# Reading a Binder Interface, Change by Change: NusB

The target is the transcription antitermination protein NusB from Hyphomicrobiales.

Target sequence: MSAAVRKSEPSGPSARGMARLSAVQAVFQLLQSDDKASDVVEQFLKFRIAEGGDAGMPAEADRPFFRSLVSGVEADQAALMALVEGALASDWKIARLDRLMRAVLVTGVHEMKARRDVPAAVILSEYARVAGQFYQGNEPGFVTSVLDRIGRQLRPDEFAARDAQTPKDG

Starting binder, a minibinder of 71 residues: MTREEKLEQAQRALARYLEVRRNGPDSDINAVGKAFEDMWTALRALGVNPIALVSDENADFLARAIREAEQ

Here is the predicted structure of the unmutated complex.
């Protein structure tokens, strides 16, 4: 009876889309500080409960999904950073990316790695959209390119099938 | 740092981030990220959480919150 709850077709923010934006900001806070993911998650969840603010995490956001993204990034941070660095040009270091871009990329890589229930195409489009909330230039395209390269490593069969049927069923 | 200095720093950092974000791809590629980091740090020092701080609508909320923190 609840099979349609987690659709990702809409162009506006879904419950998971809201969670992704918040997760990137929480991950950015982890990269800026020595804070633990559990404390950062609690801070974000408390703030969203204050219903009067437009800037808080919306009540409709998927809280378990938000928590799983932030905790998962903290638990796997070194491996995620290595995947991102390996997808950059050979003369690049991840330390040359600003921390906000690192937060976008490692959160997207974590979702690609850990959430086989989410199609790769959705992950690519969602993290490009999240980057567009912060950047006005070509950075969303850069995010898509990096995540596509890593996704082909992590989900080779899914990307092969996608390449074979690309324009048919989004 | 005094509270008044933190308030002024947050106001300047927010204004700078919005200006750099609005200028688009002609900005220094690191300028957006650095301005965001400065803004985020200044707001956090006031106890303001800049969740979803990416649009003119959200920026107006934060500018108001900074002014109210002066009181």
């Amino acid at each position: 009876m609840s099979a349609a709850v987690r659709k990702s077709e809409p162009s506006g923010p879904s419950a998971r889309g809201m969670a992704r934006l918040s997760a990137v900001q929480a991950v950015f806070q982890l990269l800026q500080s020595d804070d633990k993911a559990s404390d950062v998650v609690e801070q974000f969840l408390k703030f969203r409960i204050a219903e009067g603010g437009d800037a808080g995490m919306p009540a409709e956001a998927d809280r378990p999904f938000f928590r799983s993204l932030v905790s998962g990034v903290e638990a796997d941070q070194a491996a995620l950073m290595a995947l991102v660095e390996g997808a950059l040009a050979s003369d690049w270091k991840i330390a040359r990316l600003d921390r906000l871009m690192r937060a976008v990329l490692v959160t997207g890589v974590h979702e690609m790695k850990a959430r086989r229930d989410v199609p790769a195409a959705v992950i690519l489009s969602e993290y490009a959209r999240v980057a567009g909330q912060f950047y006005q230039g070509n950075e969303p395209g850069f995010v898509t390119s990096v995540l596509d390269r890593i996704g082909r490593q992590l989900r080779p069969d899914e990307f092969a099938a996608r390449d074979a049927q690309t324009p048919k069923d989004g | 740092m005094t509270r008044e200095e933190k308030l002024e720093q947050a106001q300047r950092a927010l204004a700078r981030y919005l200006e750099v974000r609005r200028n688009g791809p002609d900005s220094d590629i690191n300028a957006v990220g650095k301005a965001f980091e400065d803004m985020w740090t200044a707001l956090r020092a006031l106890g303001v959480n800049p969740i979803a701080l990416v649009s003119d609508e959200n920026a107006d909320f934060l500018a108001r919150a900074i002014r109210e923190a002066e009181q």

Every structure and every binding effect described here is computed, not measured.

## The middle of helix 2

The first mutant carries F36V. Phe36 sits on the binder's helix 2, but the model does not settle on one placement for the starting design, so its contacts cannot be read. Engagement of the target by the F36V variant is predicted to wane, and the starting design stays the best design so far. Val36 has no readable contacts either. Valine is smaller and lacks the aromatic ring, which may matter here, but no contact confirms it.

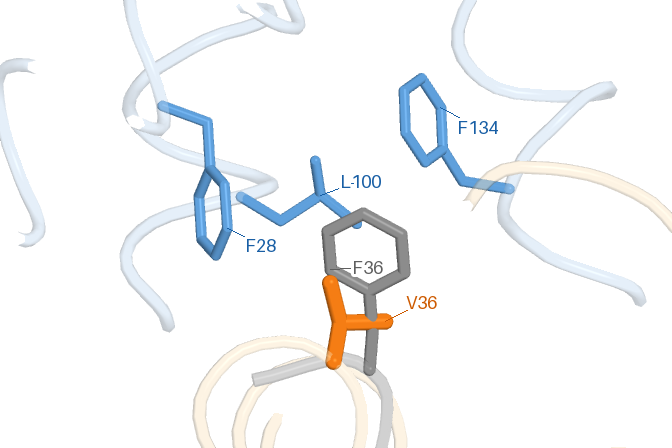
Close-up of F36V, with the old side chain in gray, the new one in orange and the target's Phe28, Leu100 and Phe134 in blue. These views use one predicted model apiece and draw its polar contacts as dashes; the text goes by what most predictions agree on, which may be fewer bonds.

The next mutant combines F36L and E37L, neighbors on helix 2. The old Phe36 and Glu37 still have no dependable contacts to describe. With the best design so far as the baseline, the pair is predicted to lower affinity for the target, and it is not kept. The new leucines have no settled placement. The pair removes both a ring and a negative charge, and nothing separates the two effects.

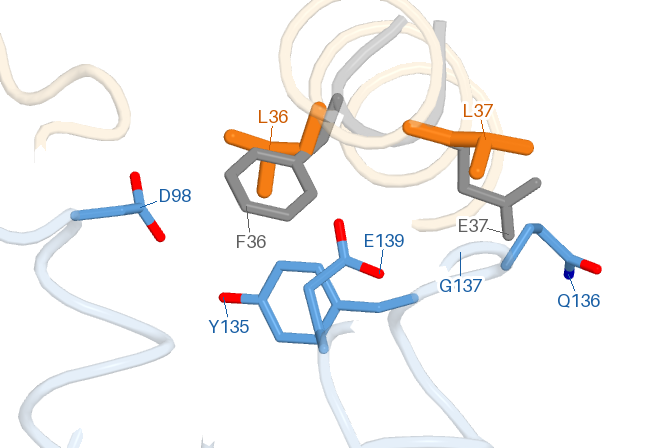
Close-up of F36L and E37L, with the old binder laid onto the new pose and the target's Asp98, Tyr135, Gln136, Gly137 and Glu139 drawn.

## Helix 3 and the two loops

Attention moves to helix 3 with N58F and F61L, made together. Neither old residue has a contact that can be read. When both changes are introduced into the best design so far, binding to the target is predicted to improve, and the mutant becomes the new best. The model now gives a readable placement, yet Phe58 has no lasting contact with the target and Leu61 only grazes the target's Asp54. These contacts do not explain the gain.

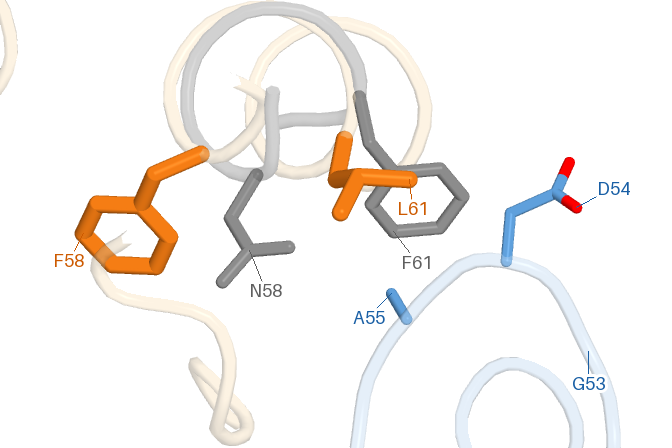
Close-up of N58F and F61L, with the target's Gly53, Asp54 and Ala55 drawn.

I29F and A52M come next, one in the loop before helix 2 and the other in the loop before helix 3. Ile29 lightly touches the target's Asp98 and Glu139, while Ala52 uses its backbone to hydrogen-bond Gln25. It is binding to the target that is assessed for this double variant, and it is predicted to bind more strongly than the best design so far. Both changes are carried forward. Phe29 now lies against Met101, Glu139 and Phe142. Met52 reaches Leu21, Gly56 and Pro58 and keeps its backbone bond. Larger side chains covering more surface probably help, though the shares of the two are unknown.

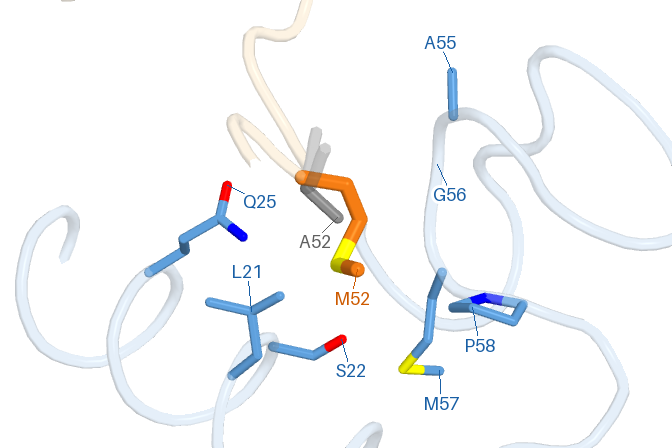
Close-up of A52M, with the target's Leu21, Ser22, Gln25, Ala55, Gly56, Met57 and Pro58 drawn.

## Helix 1 and the loop before helix 3

This mutant pairs R21Q on helix 1 with F58S on helix 3. The Arg21 side chain hydrogen-bonds the backbone of the target's Gln133 and lies along Phe134 and Gln136; Phe58 has no steady partner. Engagement of the target by the R21Q and F58S variant is predicted to wane, so both changes are dropped. Gln21 keeps the hydrogen bond and the contact with Gln136 but loses Phe134. Ser58 gains nothing, and Met52 leaves Leu21. The shorter glutamine covering less surface may contribute, but the pair is not separated.

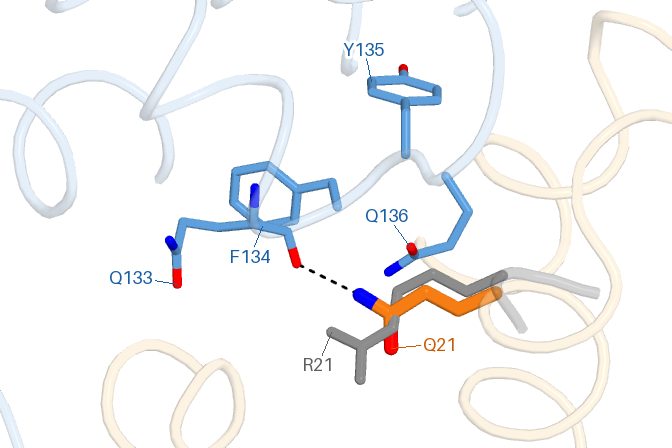
Close-up of R21Q, with the target's Gln133, Phe134, Tyr135 and Gln136 drawn.

L53R changes the loop before helix 3, where Leu53 makes only slight contact with the target's Gln25 and Phe134. With the best design so far as the baseline, L53R is predicted to raise affinity for the target by a large margin, and it is kept. The Arg53 side chain forms a salt bridge with Asp54, hydrogen-bonds the backbone of Asp54 and Gly56, and lies over Ala55 and Pro58. Nearby, Met52 trades Gly56 for Gln133 and Phe134. A positive charge beside an acidic residue is a likely reason for the gain.

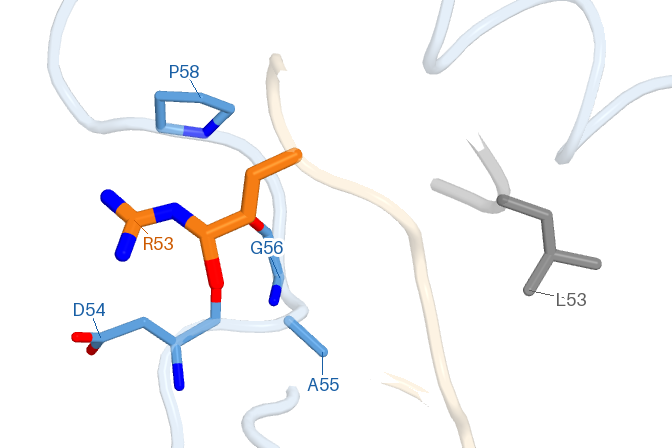
Close-up of L53R, with the old binder laid onto the new pose and the target's Asp54, Ala55, Gly56 and Pro58 drawn.

Two positions earlier in the loop, I51M replaces an isoleucine that rests against the target's Phe44 and Gly56. When I51M is introduced into the best design so far, binding to the target is predicted to weaken greatly, and Ile51 stays. Met51 keeps Phe44 but loses Gly56. Arg44 loses a hydrogen bond to Gln29, and Met52 leaves Gln133 and Phe134, while Val54 gains Phe134. The longer, more flexible methionine probably suits this spot less well than compact isoleucine.

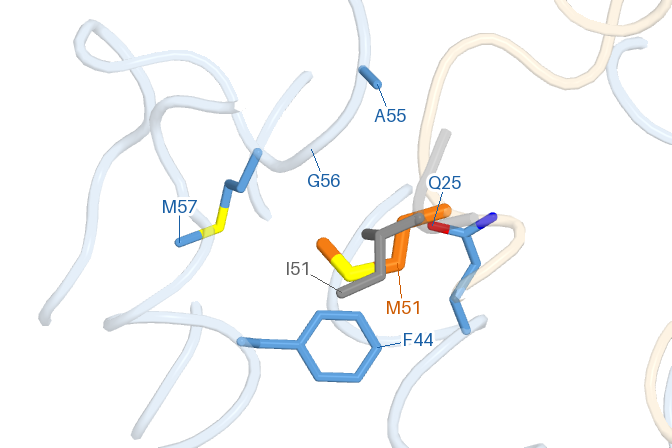
Close-up of I51M, with the target's Gln25, Phe44, Ala55, Gly56 and Met57 drawn.

## Along helix 2 and back to the loop

K34N is on helix 2, where Lys34 makes a faint contact with the target's Asp98. It is binding to the target that is assessed for the K34N variant, and it is predicted to bind about as strongly as the best design so far. The change is not carried forward. Asn34 touches Asp98 just as faintly. Glu37 loses its hydrogen bond to the backbone of Arg99 but also moves away from the like charge of Asp98. A side chain with so little contact probably contributes little.

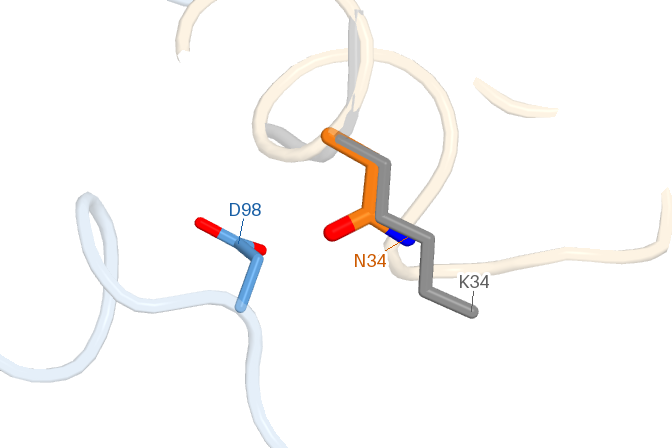
Close-up of K34N, with the target's Asp98 drawn.

N30S, near the start of helix 2, is combined with R53F in the loop. The Asn30 side chain hydrogen-bonds the backbone of the target's Arg96 and Asp98 and lies against Leu97. Arg53 still has its salt bridge with Asp54 and the contacts around it. Engagement of the target by this double variant is predicted to wane sharply, and both old residues remain. Ser30 only skims Asp98, while Phe53 turns to Met18, Leu21 and Pro58. Losing polar bonds at both positions fits the result, without showing which loss matters more.

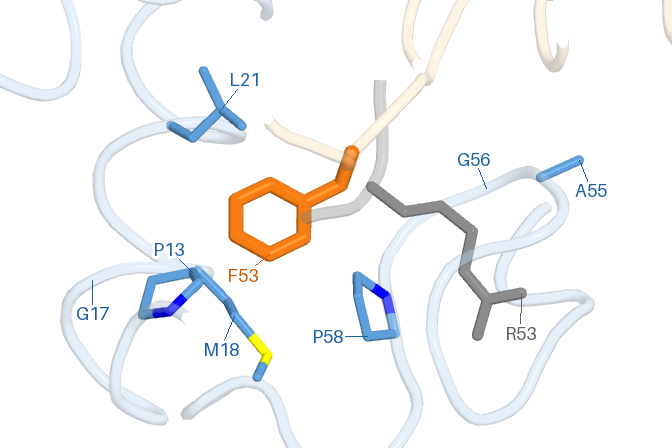
Close-up of R53F, with the target's Pro13, Gly17, Met18, Leu21, Ala55, Gly56 and Pro58 drawn.

V54S is a single change at the end of the loop, where Val54 lies against the target's Pro13 and Met18. With the best design so far as the baseline, V54S is predicted to raise affinity for the target, and serine is kept. Ser54 itself only lightly meets Gln133 and Phe134. Elsewhere, Arg44 gains a salt bridge with Asp35, Asn49 a hydrogen bond to Gln43, and Arg53 contact with Leu21. Tyr17 and Arg21 lose hydrogen bonds to the target's backbone. The small, polar serine may help by permitting this rearrangement rather than through its own contacts.

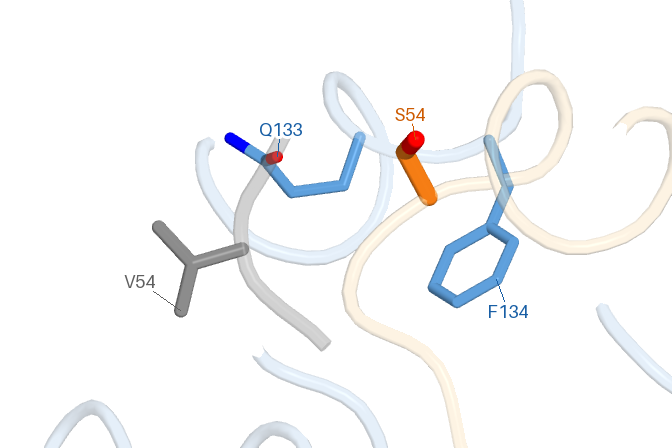
Close-up of V54S, with the old binder laid onto the new pose and the target's Gln133 and Phe134 drawn.

R21E and R44K are tested together. Arg21 now has only a light contact with the target's Gln136, while Arg44 holds its salt bridge with Asp35. When the pair is introduced into the best design so far, binding to the target is predicted to weaken greatly, and both arginines stay. Glu21 touches Gln136 as lightly as before. Lys44 has no salt bridge, only slight contact with Gln29 and Gln43. Phe36 also loses Phe28. The missing salt bridge is a plausible cause, but the charge reversal at residue 21 cannot be excluded.

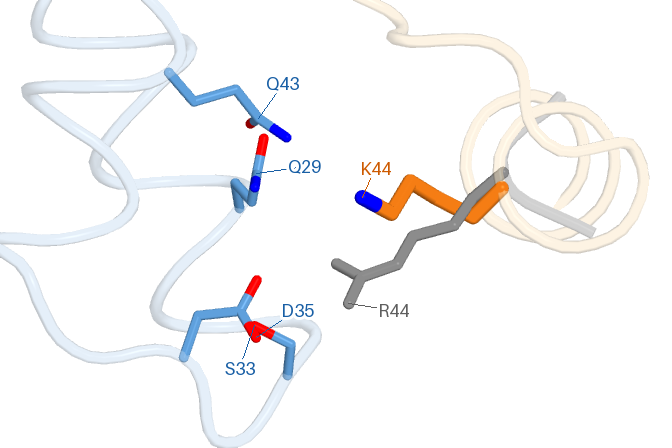
Close-up of R44K, with the target's Gln29, Ser33, Asp35 and Gln43 drawn.

## The loop and the start of helix 3

M52A and D60A shorten two side chains. Met52 lies against the target's Ala55 and hydrogen-bonds Gln25 through its backbone; Asp60 has no steady contact. It is binding to the target that is assessed for this double variant, and it is predicted to bind more strongly than the best design so far. Both alanines are carried forward. Ala52 keeps the backbone bond, and Leu61 now reaches Ala55. Less bulk at residue 52 may make room for Leu61, although D60A could also contribute.

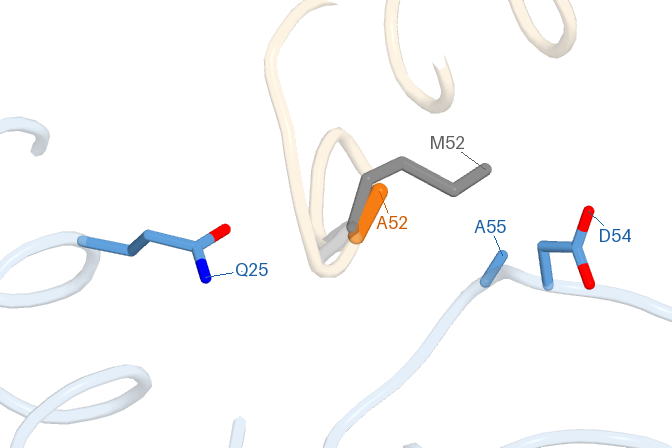
Close-up of M52A, with the target's Gln25, Asp54 and Ala55 drawn.

E57D shortens a helix 3 side chain that makes slight contact with the target's Asp54. Engagement of the target by the E57D variant is predicted to persist essentially unchanged, and Glu57 stays. Asp57 touches Asp54 just as slightly, while Arg64 gains a salt bridge with that same residue. Glutamate and aspartate carry the same charge, which fits the small effect.

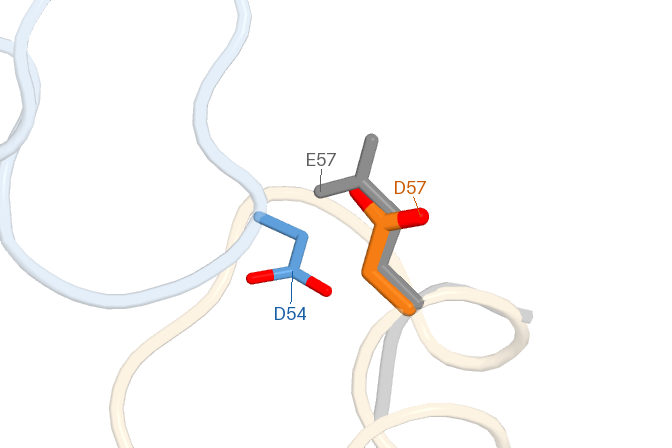
Close-up of E57D, with the target's Asp54 drawn.

A52L and S54D return to the loop. Ala52 has its backbone bond to the target's Gln25, and Ser54 rests against Gln133. With the best design so far as the baseline, the pair is predicted to lower affinity for the target greatly, and it is rejected. Leu52 keeps the backbone bond and adds Gln133 and Phe134, but the whole pose shifts. Arg44 loses Asp35, Ile51 its backbone bond with Gly56, and Arg53 Leu21. Added bulk or added charge may disturb the loop; the pair cannot say which.

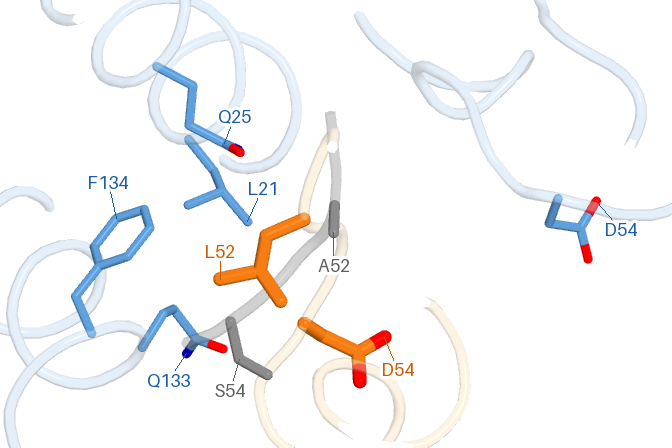
Close-up of A52L and S54D, with the target's Leu21, Gln25, Asp54, Gln133 and Phe134 drawn.

E57L and L61M sit one turn apart on helix 3. Glu57 lightly touches the target's Asp54, and Leu61 lies against Ala55. When both changes are introduced into the best design so far, binding to the target is predicted to be left essentially unchanged, and neither is kept. Leu57 rests more firmly against Asp54, while Met61 loses steady contact. A small gain and a small loss may cancel.

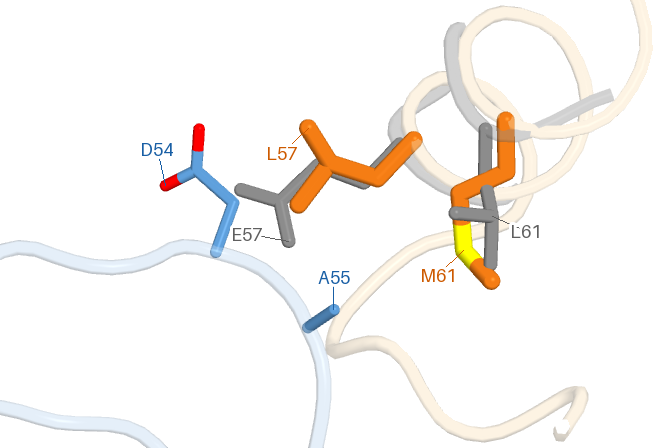
Close-up of E57L and L61M, with the target's Asp54 and Ala55 drawn.

E57Y is joined by F58K. Glu57 is still in slight contact with the target's Asp54, but Phe58 now rests against Gln25 and Phe134. It is binding to the target that is assessed for this double variant, and it is predicted to bind less strongly than the best design so far. The old pair remains. Tyr57 finds no steady contact, and Lys58 hydrogen-bonds Gln25 but leaves Phe134. Trading an aromatic ring for a charged chain beside Phe134 is a likely cost, though E57Y may share the blame.

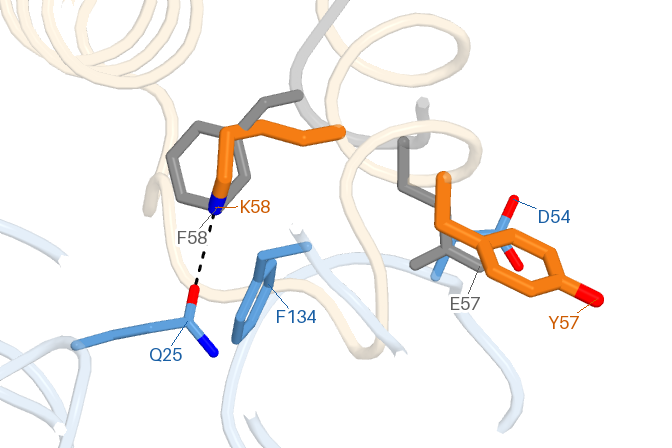
Close-up of E57Y and F58K, with the target's Gln25, Asp54 and Phe134 drawn.

## The loop before helix 2

F29Y adds a hydroxyl group to a ring that lies against the target's Glu139 and Phe142. Engagement of the target by the F29Y variant is predicted to persist essentially unchanged, and Phe29 is retained. Tyr29 lies instead against Trp92 and Leu97. Both residues are aromatic, so either may find a greasy surface here.

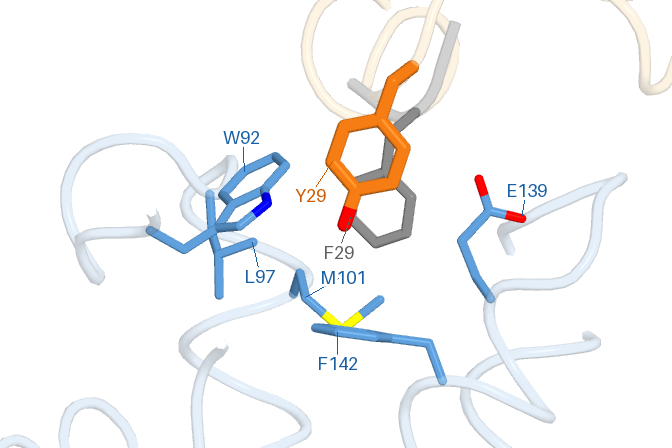
Close-up of F29Y, with the target's Trp92, Leu97, Met101, Glu139 and Phe142 drawn.

## The complete interface

The best design overall is the mutant made by M52A and D60A, which also carries I29F, L53R, V54S, N58F and F61L. It is predicted to bind far more strongly than the starting design, and its modelled placement is confident.

Final binder sequence: MTREEKLEQAQRALARYLEVRRNGPDSDFNAVGKAFEDMWTALRALGVNPIARSSDEFAALLARAIREAEQ

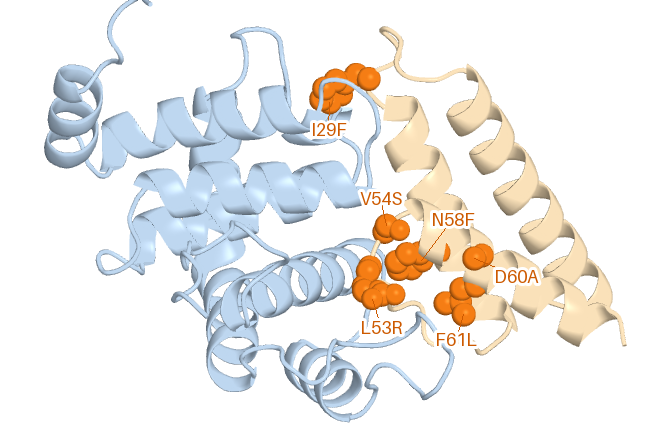
The whole final complex, with the target in pale blue, the binder in pale orange and the side chains that differ from the start as orange spheres.

## What this target wants from a binder

The predictions favor an aromatic core on helix 2. In the final model, Phe36 meets the target's Phe28, Leu100 and Phe134, and Trp40 covers Phe28, Gln29 and Gln32. Valine at residue 36 is predicted to be worse, as is leucine when combined with E37L. Residue 29 accepts phenylalanine or tyrosine.

Around this core, charge and polarity need matching. Glu37 pairs with the target's Arg99 despite sitting near Asp98, and Arg44 pairs with Asp35. Asn30 suits the exposed backbone at Arg96. Its replacement by serine, and that of Arg44 by lysine, were each tested only alongside another change.

The loop before helix 3 favors a compact isoleucine at 51, a small residue at 52, arginine at 53 and serine at 54. Methionine at 51 is best avoided. Arg53 earns its place over leucine, although in the final model it rests on Leu21 and Ile49 instead of bridging to Asp54. The advice on residue 52 is less certain, because every change there came with another.

On helix 3, Phe58 suits the surface by Gln25 and Phe134; serine and lysine fare worse there, but only in pairs. Positions 34 and 57 look tolerant, so they are poor places to seek large gains. Above all, the predictions warn against judging a change by its own contacts alone: a side chain can gain local contact while the rest of the interface loses more.